The surface this nanobody covers on RutC, a bacterial aminoacrylate peracid reductase, has two main parts. One is a helical face that mixes polar and aliphatic side chains. The other is a neighbouring loop containing prolines, aromatic rings and charged residues.

Target sequence: MPKEYINPPGLSKSGYYTRILSITRPSKLIYIAGQVPSDENGKPVHVGDIRSQFIAVLDALTVQLQAAGATWDDVVFRRAYAVDVPAFVEHCVRDETFPAPWSREHPSPSTLIGVTALANPSFLIELEIAAVIGD

Starting nanobody: EVQLVESGGGLVQPGGSLTLSCAASGSSISNSFLAWYRQAPGKKRELVAGISRTGITLYMDSVKGRFTISRDNAKNSVYLQMNSLRAEDTAVYYCTALVIVTYGKGPKTYWGQGTLVTVSS

Folding the sequences together gives this model.
């Protein structure tokens, strides 16, 4: 399964995302629903703490990737929805100590969107991902 | 670097029980997704059970209700309790740790050398 990470000349580059990811002959497409920082009963966790909330979101996604037979290296798209984009960027994107599970050398394409609210007012962040597995 | 060492494998009769242990060294596994994989002769390696750092568990269908994964972060260890063992459970069992402390380098998976479980009458 060939993967091509393309940043066209003349457009800015980022360590957080790649502009284009082209995939040839995939075997399995995996879509994982957007994850919010909740416990097993759907109750919010780490209220008021965007860094801890995003770690909880990433932990839930790790479980679901494993259940689907995938890893973080198989992730081909990330879409983040944040109530306070500046706070998310400061604590989760530009903080070098944040335990992000993706590479800065070959990051997936990504979208970050600011929203007024998520499904519960205590959720500060939601992340959805797609993954692709080859043979 | 994390080193993982499995123990507790052996020969057991159908219906018997074994406890597999995996001790980690070199680094803490407290922030890791931990799992047990198995590989039977001529088969692909398959996920048996996994546990997140917050205790979310998953199991393959054929082992649900018979196997229990647990972790002890203070002892830097992960366990697999295997009950009601069947002949089809015969395999080499591998402990794994998926380490998400990457600071932009991506995730890293560490594997033990495996421990043989044989279920035979």
């Amino acid at each position: 399964m060939p993967k091509e990470y393309i940043n066209p000349p003349g457009l800015s580059k980022s360590g957080y995302y790649t502009r284009i990811l082209s995939i040839t002959r995939p075997s399995k497409l995996i879509y994982i629903a957007g994850q919010v920082p909740s416990d097993e009963n759907g109750k919010p966790v780490h209220v008021g703490d965007i860094r801890s909330q995003f770690i909880a979101v990433l932990d839930a996604l790790t479980v679901q990737l494993q259940a689907a037979g995938a890893t973080w290296d198989d992730v081909v798209f990330r879409r983040a929805y944040a109530v306070d984009v500046p706070a998310f960027v400061e604590h989760c994107v530009r903080d070098e100590t944040f335990p992000a599970p993706w590479s800065r050398e070959h990051p997936s394409p990504s979208t970050l969107i600011g929203v007024t609210a998520l499904a519960n007012p205590s959720f500060l962040i939601e992340l959805e991902i797609a993954a692709v597995i080859g043979d | 670097e994390v080193q993982l060492v499995e123990s507790g494998g052996g020969l057991v009769q159908p219906g018997g029980s074994l406890t597999l242990s995996c001790a980690a060294s070199g680094s803490s596994i407290s922030n890791s997704f931990l799992a047990w994989y198995r590989q039977a002769p001529g088969k692909k390696r398959e996920l048996v059970a996994g546990i997140s750092r917050t205790g979310i568990t998953l199991y393959m269908d054929s082992v649900k209700g018979r196997f229990t994964i647990s972790r002890d972060n203070a002892k830097n260890s992960v366990y697999l309790q295997m009950n009601s063992l069947r002949a089809e459970d015969t395999a080499v069992y591998y402990c794994t740790a998926l380490v998400i402390v990457t600071y932009g380098k991506g995730p890293k998976t560490y594997w033990g050398q495996g421990t043989l479980v044989t279920v035979s009458s």

All structures and effects described here come from computational prediction, and none is measured. Residues are numbered sequentially along each chain, without an antibody numbering scheme.

At the start, the binder's CDR2 surrounds target D59 with S52, R53 and T54, while binder F33, Y37, I56 and L58 cover the helical stretch from target T62 to A67. CDR3 follows the target loop from E96 to R104. Each mutant is built on and compared with the reference, meaning the best design so far.

The first mutant, K105->L in CDR3, is predicted to destabilize the complex. The lysine only grazes target S103, and with leucine the binder cannot be placed reliably. So faint a contact does not explain the loss, though a largely exposed position may suit a charged side chain better than a greasy one.

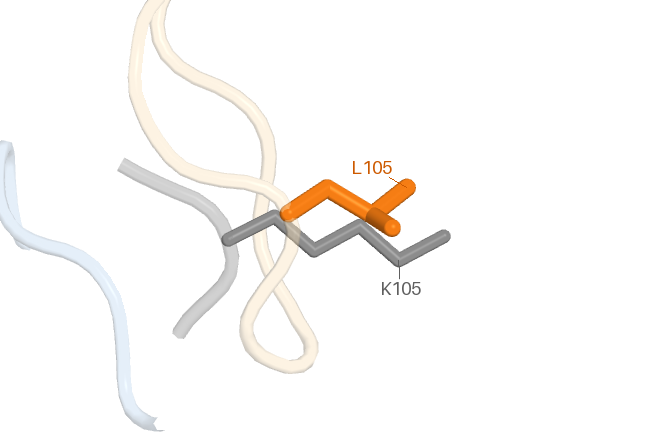
K105->L, with the old side chain gray and the new one orange; target residues, blue in these close-ups, are here too distant to be drawn. Each close-up shows one of several predicted models, with close polar atoms joined by dashes; the description keeps to bonds found in a majority of the models.

Next door, G104->L also destabilizes the modelled complex. Binder G104 makes a main-chain hydrogen bond to the backbone of target R104. Leucine has the same backbone groups, but the mutant yields no trustworthy structure in which to check the bond. Perhaps its side chain restricts the loop without offering useful packing in return.

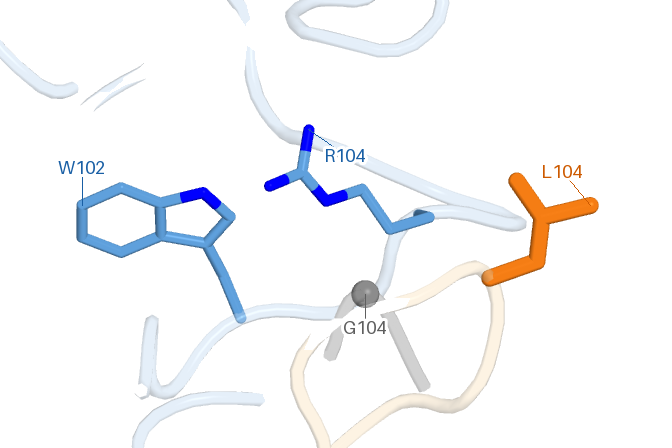
G104->L beside target W102 and R104.

Combining S52->I in CDR2 with G106->A in CDR3 lowers predicted stability. In the reference, S52 hydrogen-bonds to target D59, and G106 brushes target P101, W102 and S103. Isoleucine has no hydroxyl to offer the carboxylate, and alanine reduces backbone freedom. Either could matter, and the mutant's placement is too uncertain to tell. The starting design remains the reference.

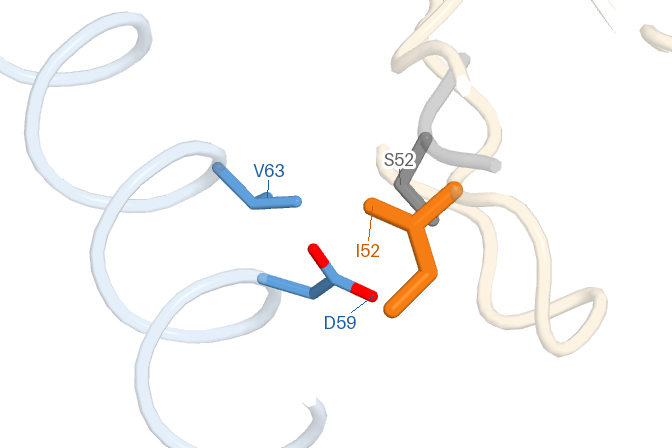
S52->I with target D59 and V63.

The CDR3 pair I100->F and V101->L is predicted to stabilize the complex greatly. Binder I100 rests against target A100 and P101, whereas F100 keeps P101 and reaches target T62, W72 and P99. The ring thus spans the helical face and the loop, and its flat surface is well suited to proline and tryptophan neighbours.

Binder V101 has no consistent partner, while L101 lightly meets target F98, P99 and A100. The unchanged binder T102 also settles against target T97 and P99. Phenylalanine makes the more conspicuous contacts, but this mutant alone cannot divide the credit. Both replacements enter the reference.

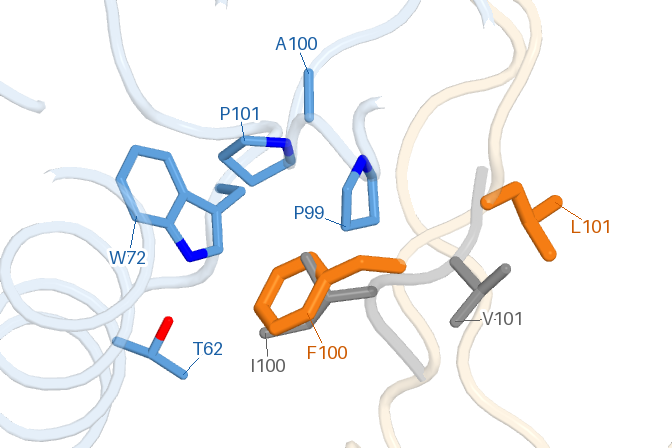
I100->F and V101->L among target T62, W72, P99, A100 and P101.

With I56->M in CDR2, predicted stability is essentially unchanged. Methionine keeps isoleucine's contact with target V63 and adds A60, and binder R53 gains packing against target D59. The cost of ordering a more flexible side chain may offset these additions. The reference keeps I56.

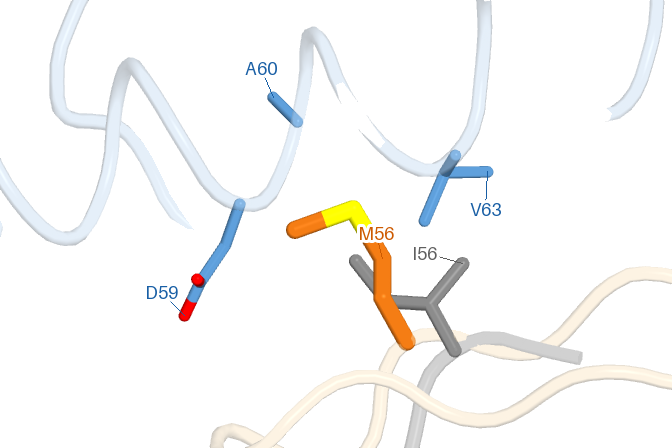
I56->M near target D59, A60 and V63.

Back in CDR3, L101->I strongly destabilizes the predicted complex. Of leucine's light contacts with target F98, P99 and A100, isoleucine retains only P99. The neighbours suffer too: binder F100 loses target W72, and binder T102 loses target T97 and P99. Isoleucine, like the original valine, branches right beside the backbone, which may shift this part of CDR3. A residue can evidently matter a great deal while making little contact itself.

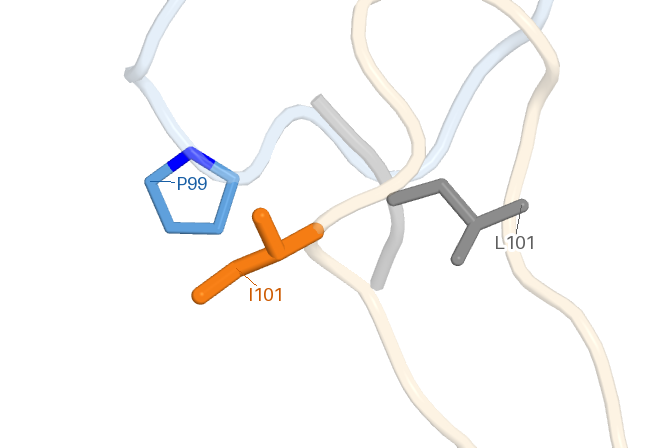
L101->I next to target P99.

The mutant carrying L58->F in CDR2 and Y103->F in CDR3 is computed to be about as stable as the reference. Binder L58 lies against target Q66 and A67, while F58 keeps only A67. Binder F33 trades target V63 and Q66 for D59, binder Y37 loses its hydrogen bond to Q66, and binder F100 picks up target A100.

Binder F103 preserves both the packing and the backbone hydrogen bond that tyrosine makes with target E96. The hydroxyl therefore looks dispensable and the helical contacts somewhat adaptable, although opposing effects could be cancelling. Neither replacement is kept.

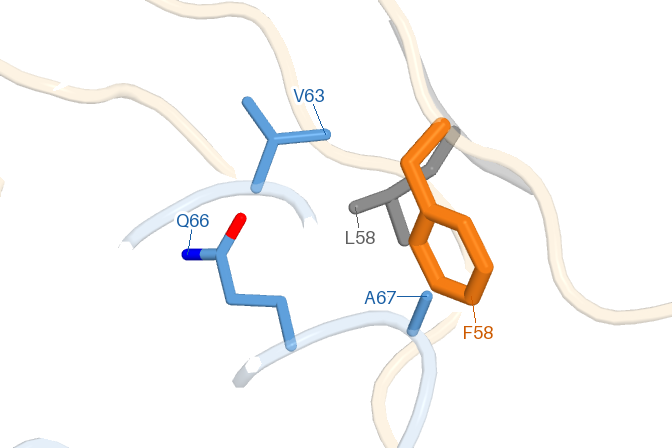
Binder L58->F with target V63, Q66 and A67.

Pairing R53->H in CDR2 with L98->N in CDR3 brings a large predicted destabilization. In the reference, R53 forms a salt bridge with target D59, and L98 sits just within reach of target T62, Q66 and W72. Histidine is shorter than arginine and mostly neutral, while asparagine puts a polar amide into partly nonpolar surroundings. No dependable binding arrangement emerges, and neither replacement can be singled out.

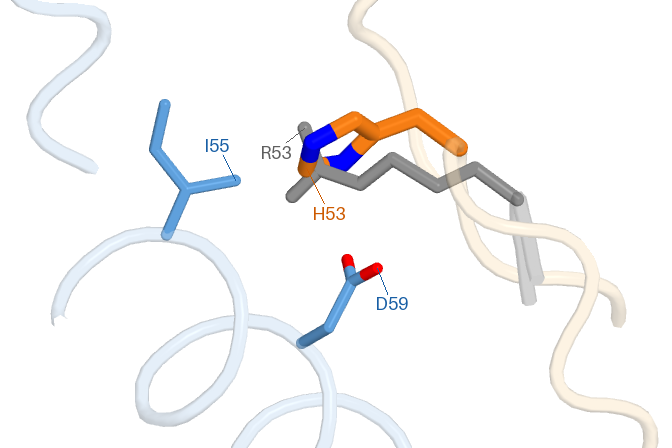
R53->H beside target I55 and D59.

Together, binder L58->D and L101->F are expected to destabilize the complex severely. The mutant's position on the target is unresolved, so we reason from the old contacts. Aspartate would put a charge where leucine covers target Q66 and A67. Phenylalanine might crowd the space beside target F98, P99 and A100, at a position already sensitive to shape.

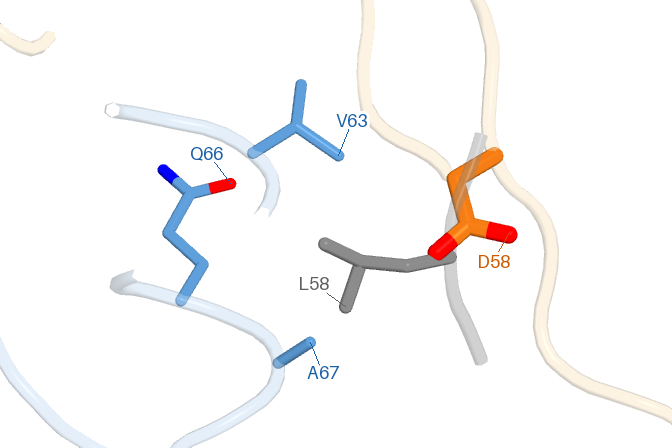
Binder L58->D with target V63, Q66 and A67.

The single CDR3 replacement F100->R sharply destabilizes the modelled complex. Phenylalanine nestles among target T62, W72, P99 and P101, and with arginine the binder finds no well-defined fit. Burying a charge in this mostly nonpolar site is probably costly, as is giving up the ring's packing. F100 stays.

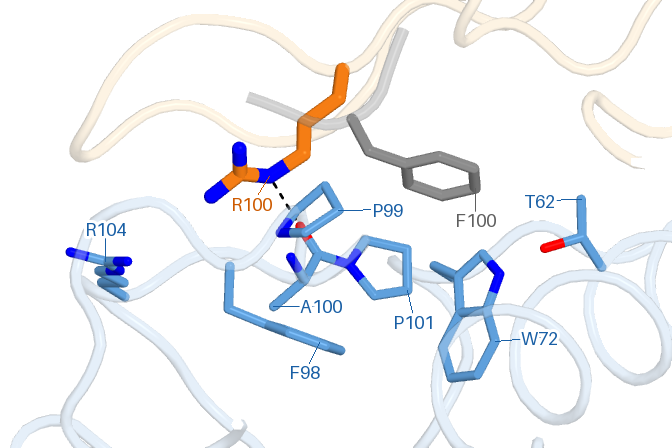
F100->R amid target residues including T62, W72, P99 and P101.

In CDR2, R53->L is predicted to stabilize the complex substantially. The salt bridge to target D59 disappears, but L53 packs against that residue and makes a backbone hydrogen bond with it. Farther away, binder F100 gains target A100 and binder T102 loses target P99.

A surface salt bridge often yields little, because both charges must shed water and a long side chain must be held still. Leucine may cover the helix at lower cost while the backbone supplies the polar partner. This mutant becomes the reference.

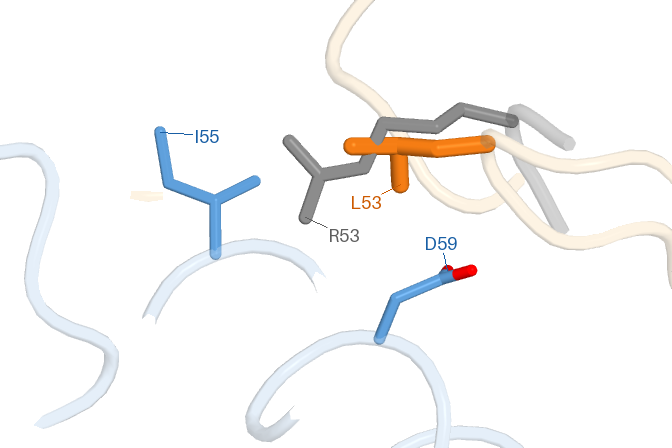
R53->L beside target I55 and D59.

Making Y103->R and K105->G in CDR3 leaves the computed complex far less stable. Binder Y103 packs against target E96 and pairs with its backbone, while K105 only skims target S103. Arginine might seem a natural partner for glutamate, but no reliable structure supports such a pairing. Loss of the ring, extra flexibility from glycine, or both may be responsible.

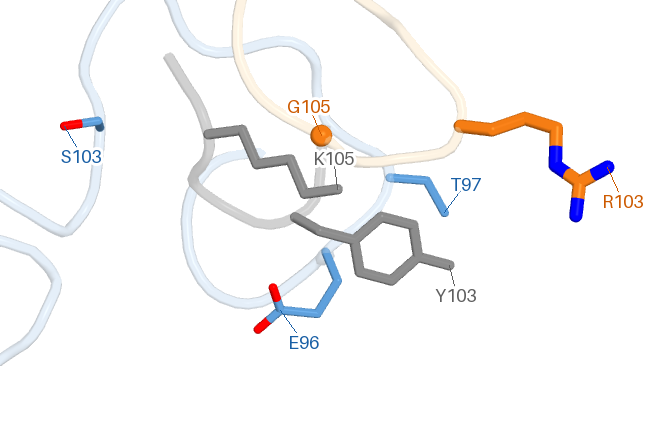
Y103->R and K105->G, laid onto the reference pose, with target E96, T97 and S103.

For L101->G with T102->P, the prediction is a major destabilization. Binder G101 exchanges leucine's light contacts for a backbone hydrogen bond with target A100. P102 gives up threonine's packing on target T97 and only brushes E96 and F98.

The change spreads along CDR3. Binder Y103 leaves target E96 for Y16, W102 and R104, and binder G104 loses its backbone bond to target R104. A flexible glycine beside a constrained proline plausibly redirects the loop, and the new contacts appear not to repay those lost.

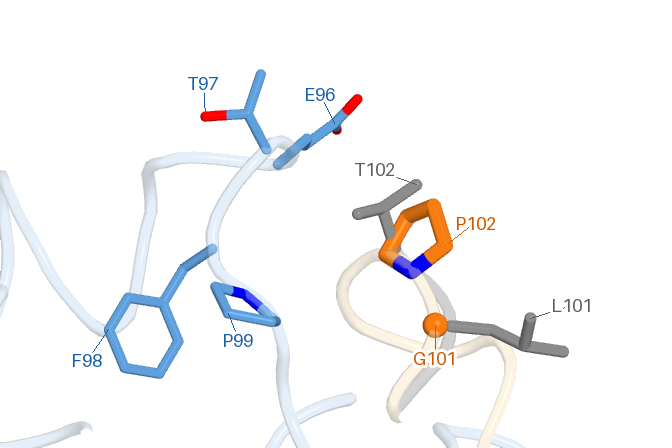
L101->G and T102->P along target E96, T97, F98 and P99.

The combination of T102->S and Y103->R is also predicted to destabilize the complex heavily. Serine lacks the methyl group that may help threonine pack on target T97, and arginine removes the ring lying against target E96. The new contacts cannot be assigned with confidence. Two unfavorable mutants now share R103, which casts suspicion on it, though neither isolates it. The reference is unchanged.

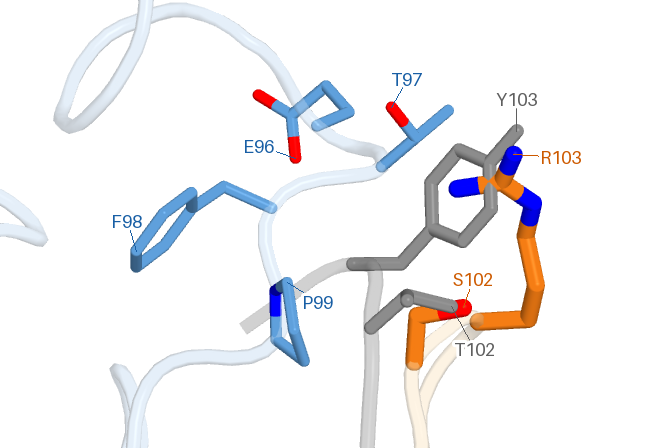
T102->S and Y103->R, superimposed on the reference pose, with target E96, T97, F98 and P99.

Further along CDR3, G104->W with P107->T stabilizes the predicted complex. W104 retains the backbone hydrogen bond to target R104 and adds packing against target Y16, W102 and R104. Binder T107 keeps proline's contact with target P101 and exchanges W102 for W72. Elsewhere, binder G106 gains a backbone bond to target W102, binder F100 reaches target L58, and binder T102 recovers target P99.

A broad indole may exploit these aromatic and arginine surfaces in a way leucine cannot, and removing proline may let the backbone settle. However, G104->L belongs to a different background, and these two replacements appear only together, so the credit stays undivided. Both are kept.

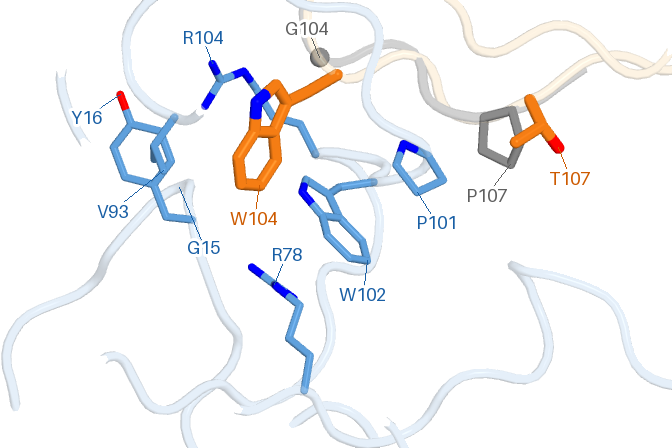
G104->W and P107->T with target residues including Y16, P101, W102 and R104.

The best design overall carries R53->L, I100->F, V101->L, G104->W and P107->T. Its interface is modelled with confidence, and its complex is predicted to be far more stable than the starting one.

Final nanobody: EVQLVESGGGLVQPGGSLTLSCAASGSSISNSFLAWYRQAPGKKRELVAGISLTGITLYMDSVKGRFTISRDNAKNSVYLQMNSLRAEDTAVYYCTALVFLTYWKGTKTYWGQGTLVTVSS

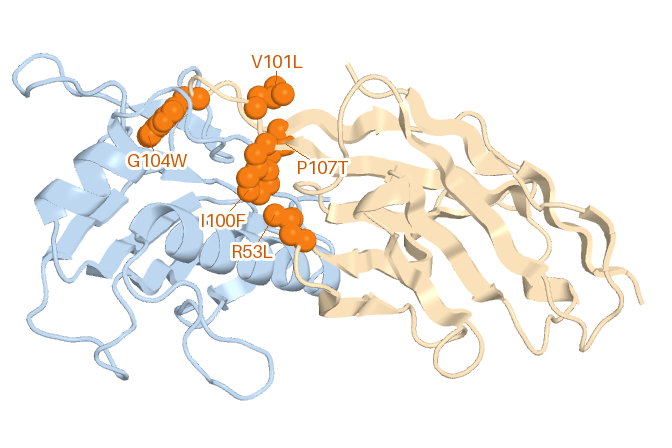
The whole final complex, with the target pale blue, the binder pale orange and side chains that differ from the start as orange spheres.

On the target's helical face, the predictions favor hydrogen bonds to D59 from small polar residues at binder positions 52 and 54, with leucine preferred over arginine between them. Binder F33 and I56 supply nonpolar cover around target V63, and phenylalanine at binder position 100 joins this face to the loop through target W72, P99 and P101.

Along the target loop, they favor a CDR3 with leucine at 101, threonine at 102, an aromatic ring at 103, and tryptophan at 104 together with threonine at 107, its backbone bonded to target E96, W102 and R104. They argue against arginine at binder position 100, isoleucine at 101 and leucine at 104 or 105. Less certainly, since the evidence comes from paired replacements, they also disfavor aspartate at binder position 58, arginine at 103, and a glycine-proline pair at 101 and 102 that reshapes CDR3.